Biochemist: The target is gluconokinase from Parasitengona: MVKVFIVFGPAGCGKTSVATSLAQAFNAPFIEGDTLHSKENIEKMRNGIPLTDNDRWQWLRSIRDNFVKLAQNLNADKLVFVTCSALKLSYRTVLREVGEKNITVAFICLRASRNNLSQRLTNRKGHYMSASMLDSQLEIFEEPKEDEPNVWFVDANQKLEDIISQLKNRINSSIL

The starting minibinder is: DDAELVAYYMEQLARAYAIYERLIKKAGGNEEQRRLYKLGFMIQYSGILELFARDLARQRRERERERERQ

A model of the two together, with the target as the first chain:
Amino acid sequence: MVKVFIVFGPAGCGKTSVATSLAQAFNAPFIEGDTLHSKENIEKMRNGIPLTDNDRWQWLRSIRDNFVKLAQNLNADKLVFVTCSALKLSYRTVLREVGEKNITVAFICLRASRNNLSQRLTNRKGHYMSASMLDSQLEIFEEPKEDEPNVWFVDANQKLEDIISQLKNRINSSIL
Amino acid sequence: DDAELVAYYMEQLARAYAIYERLIKKAGGNEEQRRLYKLGFMIQYSGILELFARDLARQRRERERERERQ
């Protein structure tokens, strides 16, 4: 059984830092979902134009196909870490549709205050997501309800090392 | 045009490479860890190239349609 953990949340929540730190801690491979956006999607976001659902379907399928292919090349009991904003339930549903009984998918929701998200985005250079685009993401964000399966929540306002310590403990408990 | 598309996907490959290079360095002498990071990079590299191929084919079809309308 290969376990895939999708680290998700709005722009600025620290998805890449968390996912790469977990990949190091568990000797696991990693996929950066944002690198799988088409040029058209990136240009829309750079111009402050929010993506539609239709803009996202191919991107979400590309992420899923990539982590499924990666998982198929791994031995049982391995982990895979993936980043994706995955803001809507329907998006998370696409990512769960792996079609493989040897692959499980869980989501790690990084919760952070709007102020912290905005500050982190303002401090980043060369990123296509502006602070003004953050509000459009928060508006469409369907935060998982507690009954949504295989979703974990973590307070991403904390320091990275505290986030990683908590997640390491939880992941270790889930694989025993 | 094609040059802009190439530049974009080269940038995406460079972003992925930078992340994996750092992870591989931190693995040090841990051969299993390095192998797993290299596998992850190879899969992601292939995925980015698949997107490039799809976008290139789409652009060429759009140019063909414009020529047919003229």

Structural biologist: All structures and binding outcomes here are computed, not measured.

Biochemist: I can only afford variants predicted to improve binding. Does Q12R with L39M qualify?

Structural biologist: It doesn't; predicted binding goes down. On the binder's first helix, Arg12 hydrogen-bonds to the backbone of target Asp34. On its second, Met39 keeps leucine's contacts with target Leu70 and Asn73 and adds Leu74. However, binder Glu11 loses its salt bridge to target Arg46, which may offset those gains. The starting design remains the parent.

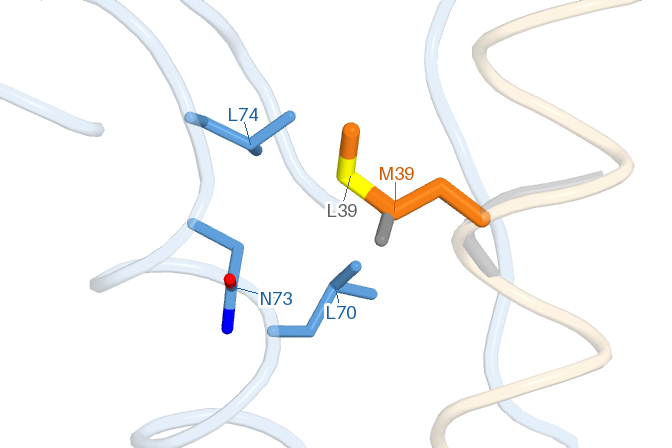
L39M beside target Leu70, Asn73 and Leu74, with the old side chain gray, the new one orange and target residues blue. Each close-up shows one of several predicted models, with close polar atoms joined by dashes; the discussion ignores those that don't recur across predictions.

Biochemist: Do L5F, Y9K, L36T and L39E together strengthen or weaken the modelled complex?

Structural biologist: They weaken it greatly. Binder Thr36 settles against target Asn27, Ala28 and Pro29, but Glu39 gives up leucine's packing on target Leu70 and Asn73. A carboxylate probably suits that largely nonpolar patch poorly, though four simultaneous substitutions prevent assigning blame.

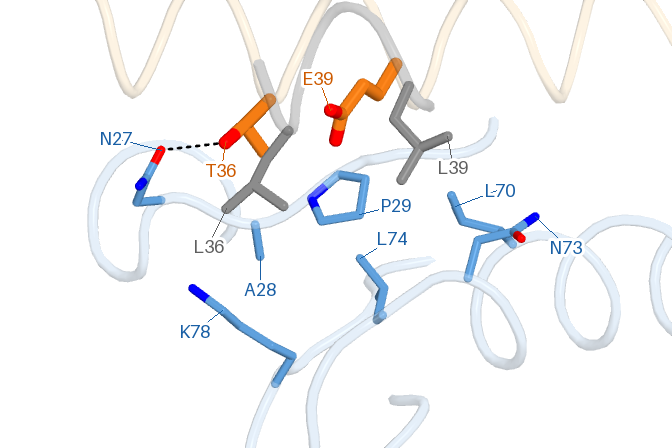
L36T and L39E near target Asn27, Pro29, Leu70 and Asn73.

Biochemist: Before I order Y37F, I43V, Q44S and L51Q together, are they expected to hurt binding?

Structural biologist: No, they are predicted to help, and this variant becomes the parent. Without its hydroxyl, binder Phe37 loses a hydrogen bond to target Ala23's backbone but still packs there. Val43 keeps isoleucine's contacts, Ser44 drops glutamine's hydrogen bonds, and Gln51 shifts from target Leu36 to Ser38. Binder Tyr9 gains a hydrogen bond to target Lys39's backbone. These mixed changes don't readily explain the improvement.

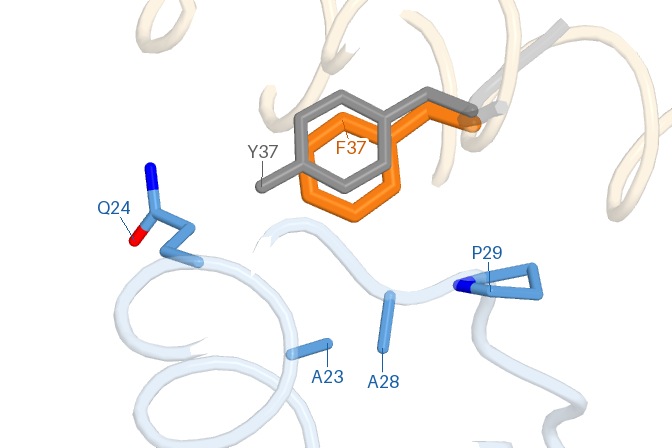
Y37F beside target Ala23, Gln24, Ala28 and Pro29.

Biochemist: State whether E32D with V43W is favourable or unfavourable for predicted binding.

Structural biologist: Unfavourable. The binder's shorter Asp32 loses the salt bridge that glutamate makes with target Lys78. Trp43 still lies against target Lys69 and Leu70, as valine does. Either lost reach or extra bulk could be responsible.

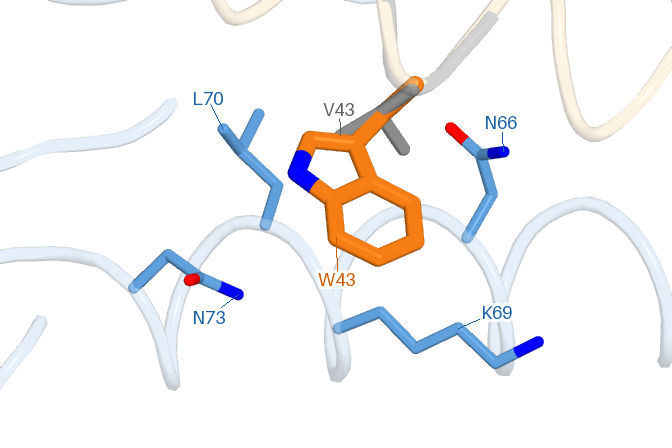
V43W among target Asn66, Lys69, Leu70 and Asn73.

Biochemist: Is the variant with E4Q, Y9T, E32M and R54E predicted to strengthen or weaken binding?

Structural biologist: To weaken it. Binder Met32 cannot form the salt bridge to target Lys78, and Thr9 loses tyrosine's hydrogen bond. Arg54 contacts target Gln58 and Ser62, whereas Glu54 reaches only Gln58. Losing the Lys78 pairing again accompanies a setback, suggesting that it matters.

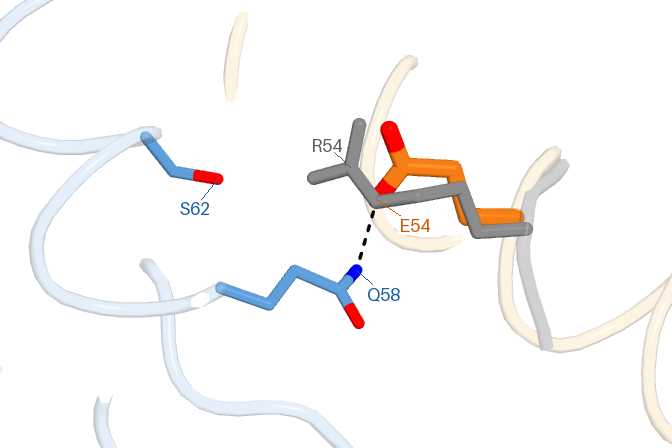
R54E near target Gln58 and Ser62.

Biochemist: Comment on whether Y9K with L23M favours or disfavours binding in the prediction.

Structural biologist: It disfavours binding. Binder Met23 keeps leucine's contact with target Thr20 and adds Phe30, but Lys9 finds no stable partner, losing tyrosine's bond to target Lys39. Binder Asn30 also loses a hydrogen bond to target Asn27. The extra packing apparently doesn't compensate.

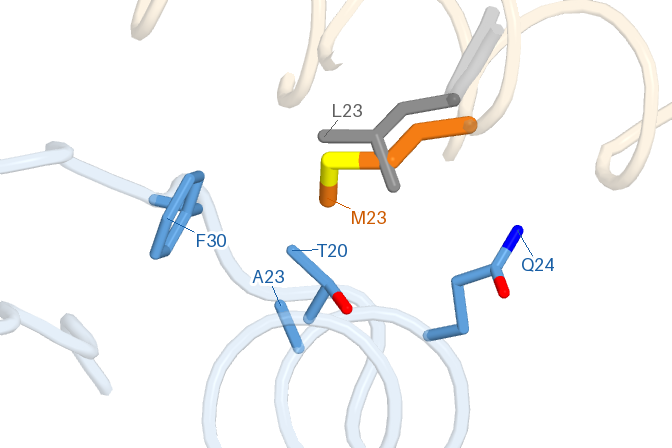
L23M beside target Thr20, Ala23, Gln24 and Phe30.

Biochemist: My budget covers only predicted improvements. Does the combination of L36Y, S44N, Q51K and R54D qualify?

Structural biologist: It doesn't; predicted binding is about flat, so the parent stays. Binder Tyr36 extends beyond leucine's contacts to target Leu74 and Lys78, and Asn44 hydrogen-bonds to target Glu32 and Thr35. Meanwhile, the short Asp54 loses arginine's contacts with target Gln58 and Ser62. Gains and losses may cancel.

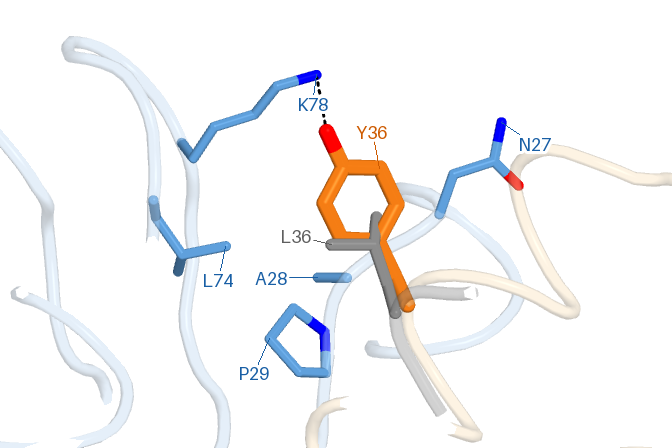
L36Y near target Asn27, Pro29, Leu74 and Lys78.

Biochemist: Do Y8E, Y20M, F37L and G40L strengthen or weaken the predicted complex?

Structural biologist: They weaken it drastically, leaving no reliable binding arrangement to inspect. Three aromatic rings disappear together: the parent's Tyr8 rests on target Ser38, Lys39 and Ile42, Tyr20 on Phe30, and Phe37 on Ala23 and Gln24. Leucine might also crowd the interface where binder Gly40 takes little room.

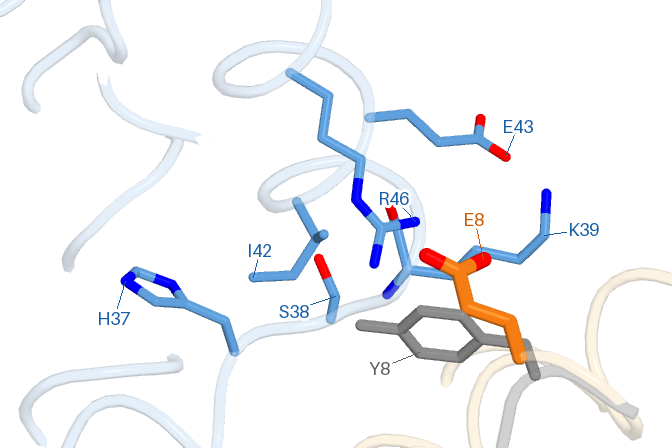
Y8E, with the variant overlaid on the parent's pose, near target Ser38, Lys39 and Ile42.

Biochemist: Before Y8L, F37L, L39M and I48L go on the order sheet, is that set predicted to hurt binding?

Structural biologist: No, it looks essentially neutral, and the parent stays. Binder Leu8 retains tyrosine's packing on target Lys39 and Ile42, so a nonpolar side chain may suffice there. Leu37 loses most of phenylalanine's contact, while Met39 again reaches target Leu74. Since F37L and L39M are tolerated here, neither need be the cause of the earlier losses.

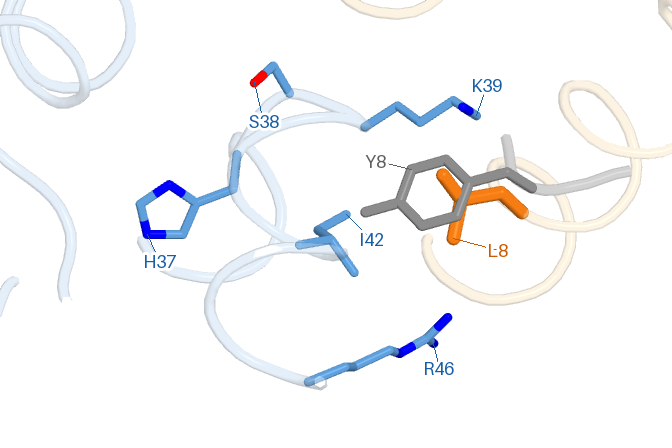
Y8L beside target Ser38, Lys39 and Ile42.

Biochemist: Are Y20F, E50F, Q51E and D55E together favourable or unfavourable in the prediction?

Structural biologist: Strongly unfavourable. Binder Phe20 lacks the hydroxyl that bonds to target Phe30's backbone, and Phe50 forfeits a salt bridge to target Lys69. Glu51 gains a hydrogen bond to target Ser62, but Glu55 trades aspartate's bond with the Lys39 backbone for a position close to target Glu40, where like charges probably repel.

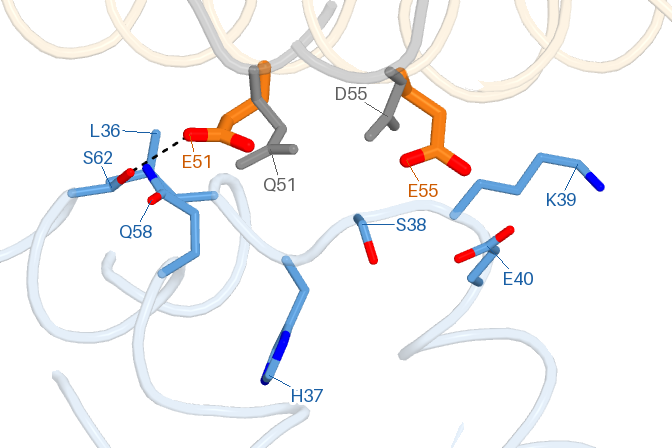
Q51E and D55E near target Ser38, Lys39, Glu40 and Ser62.

Biochemist: Is the L5R and Q51F variant predicted to strengthen or weaken binding?

Structural biologist: To weaken it considerably, even though binder Arg5 adds a salt bridge to target Glu40. Phe51 keeps glutamine's contact with target Ser38 and extends to Gln58, while binder Arg54 loses both Gln58 and Ser62. The ring may displace that neighbour.

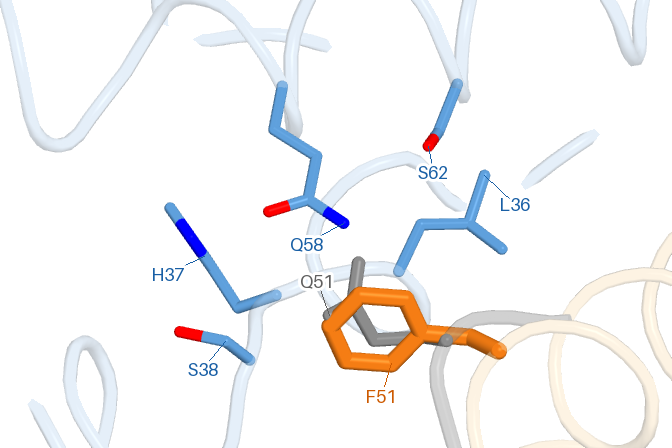
Q51F among target Ser38, Gln58 and Ser62.

Biochemist: Comment on whether Q33A with L36N is expected to favour or disfavour binding.

Structural biologist: It favours predicted binding and becomes the parent. Binder Asn36 preserves leucine's packing on target Ala28 and Pro29 and adds a hydrogen bond to Asn27's backbone. Ala33 gives up glutamine's hydrogen bonds and simply rests against Asn27. A small amide plausibly suits this loop's available backbone, though the two substitutions aren't separated. Binder Tyr20 loses its contacts with target Phe30, so those seem dispensable.

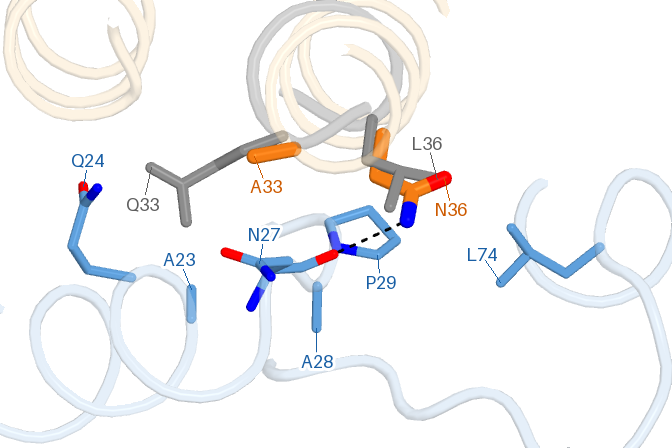
Q33A and L36N beside target Gln24, Asn27, Ala28 and Pro29.

Biochemist: I'm paying only for predicted gains. Does the set E11D, A33I, L39H and R58Q qualify?

Structural biologist: It doesn't; predicted binding falls sharply. Binder Asp11 loses glutamate's salt bridge to target Arg46, and Gln58 loses arginine's to target Glu40. His39 keeps only target Leu70, where leucine also covers Asn73 and Leu74, again suggesting that this patch prefers a nonpolar partner.

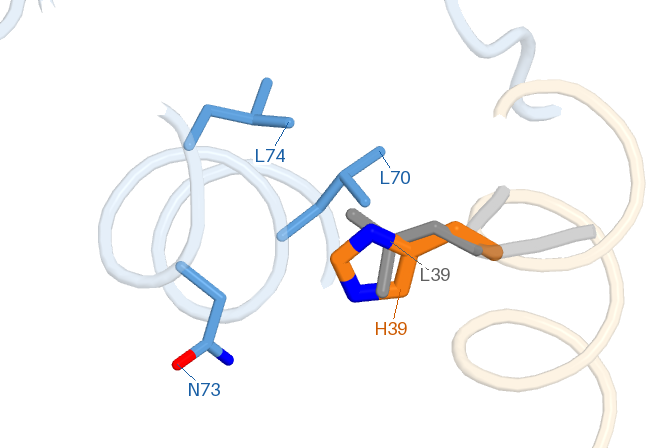
L39H beside target Leu70, Asn73 and Leu74.

Biochemist: Do E4R, Y8R, E11L and A33V strengthen or weaken the computed complex?

Structural biologist: They weaken it greatly, and the binder shifts position. Its Glu4 and Glu11 salt bridges to target Lys39 and Arg46 vanish. Arg8 pairs with target Glu40 but abandons tyrosine's packing on Ser38, Lys39 and Ile42. Making this end of the helix more positive probably suits those basic target residues poorly.

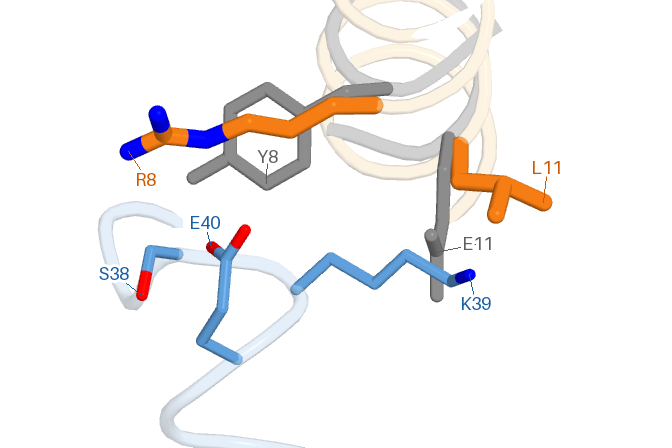
Y8R and E11L, with the parent overlaid on the new pose, near target Ser38, Lys39 and Glu40.

Biochemist: Before I order Y9H, K26A, S46E and R58K as one variant, is binding expected to suffer?

Structural biologist: No, it is predicted to improve, making this the parent. Binder Glu46 forms a salt bridge with target Lys69, which serine hardly reaches. Lys58 preserves the pairing with target Glu40, and Ala26 still touches Gln24. His9 loses tyrosine's hydrogen bond, so that bond isn't essential. The new charge pair is a plausible contributor, but isn't tested alone.

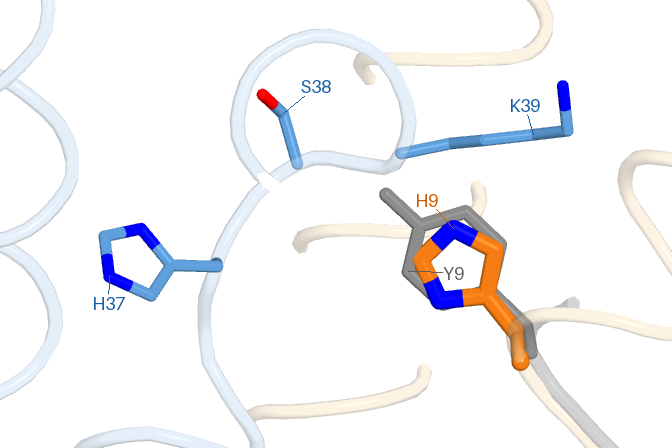
Y9H near target His37, Ser38 and Lys39.

Biochemist: State whether L5M, I19F, V43R and Q51R together are favourable or unfavourable for modelled binding.

Structural biologist: Very unfavourable. Binder Arg51 adds hydrogen bonds to target Leu36, Gln58 and Ser62, and Phe19 reaches target Thr16. However, Arg43 replaces a small nonpolar side chain with a positive charge beside target Lys69, and binder Leu39 loses contact with target Leu70. Repulsion and crowding may outweigh the added contacts.

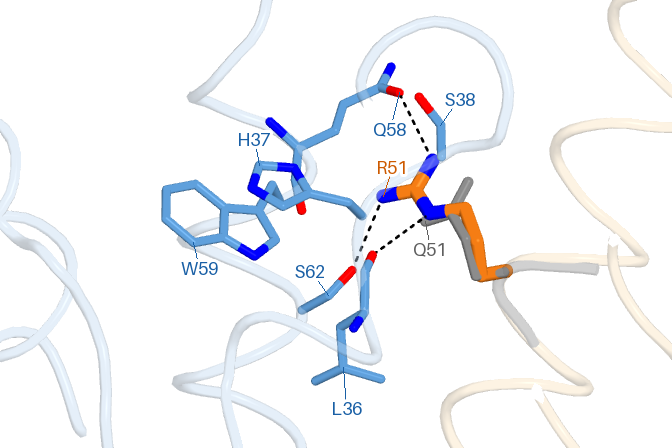
Q51R among target Leu36, His37, Ser38, Gln58 and Ser62.

Biochemist: Which design comes out best, then?

Structural biologist: The current parent, which carries Y9H, K26A, Q33A, L36N, Y37F, I43V, Q44S, S46E, L51Q and R58K. It is predicted to bind far better than the starting design, with a confidently modelled interface. Its sequence is: DDAELVAYHMEQLARAYAIYERLIKAAGGNEEARRNFKLGFMVSYEGILEQFARDLAKQRRERERERERQ

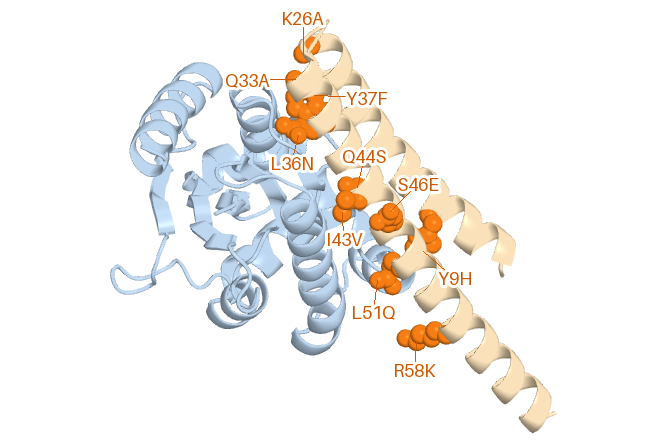
The whole final complex, with the target pale blue, the binder pale orange and side chains that differ from the start as orange spheres.

Biochemist: What does this target want from a binder?

Structural biologist: The predictions favour nonpolar packing surrounded by complementary charges, although substitutions come in groups, so each preference is an inference. On the first helix, binder position 8 suits tyrosine or leucine against target Lys39 and Ile42, with Ile19 on target Phe30. On the second, position 39 suits leucine or methionine against target Leu70 and Leu74, and position 43 a compact residue such as valine. The target's loop from Asn27 to Pro29 is well served by binder Ala33, Asn36 and Phe37.

Around these, the favoured design pairs binder Glu11 with target Arg46, Arg15 with Glu32, Glu32 with Lys78, Glu46 with Lys69, and Lys58 with Glu40. Binder Gln51 leaves room for Arg54 to reach target Gln58 and Ser62.

The predictions argue against charge at binder positions 8 and 39, bulk at 43, shortening the glutamates at 11 and 32, and placing like charges beside target Lys69 or Glu40. Extra contacts alone are a poor guide, since several variants gain them and still lose predicted affinity.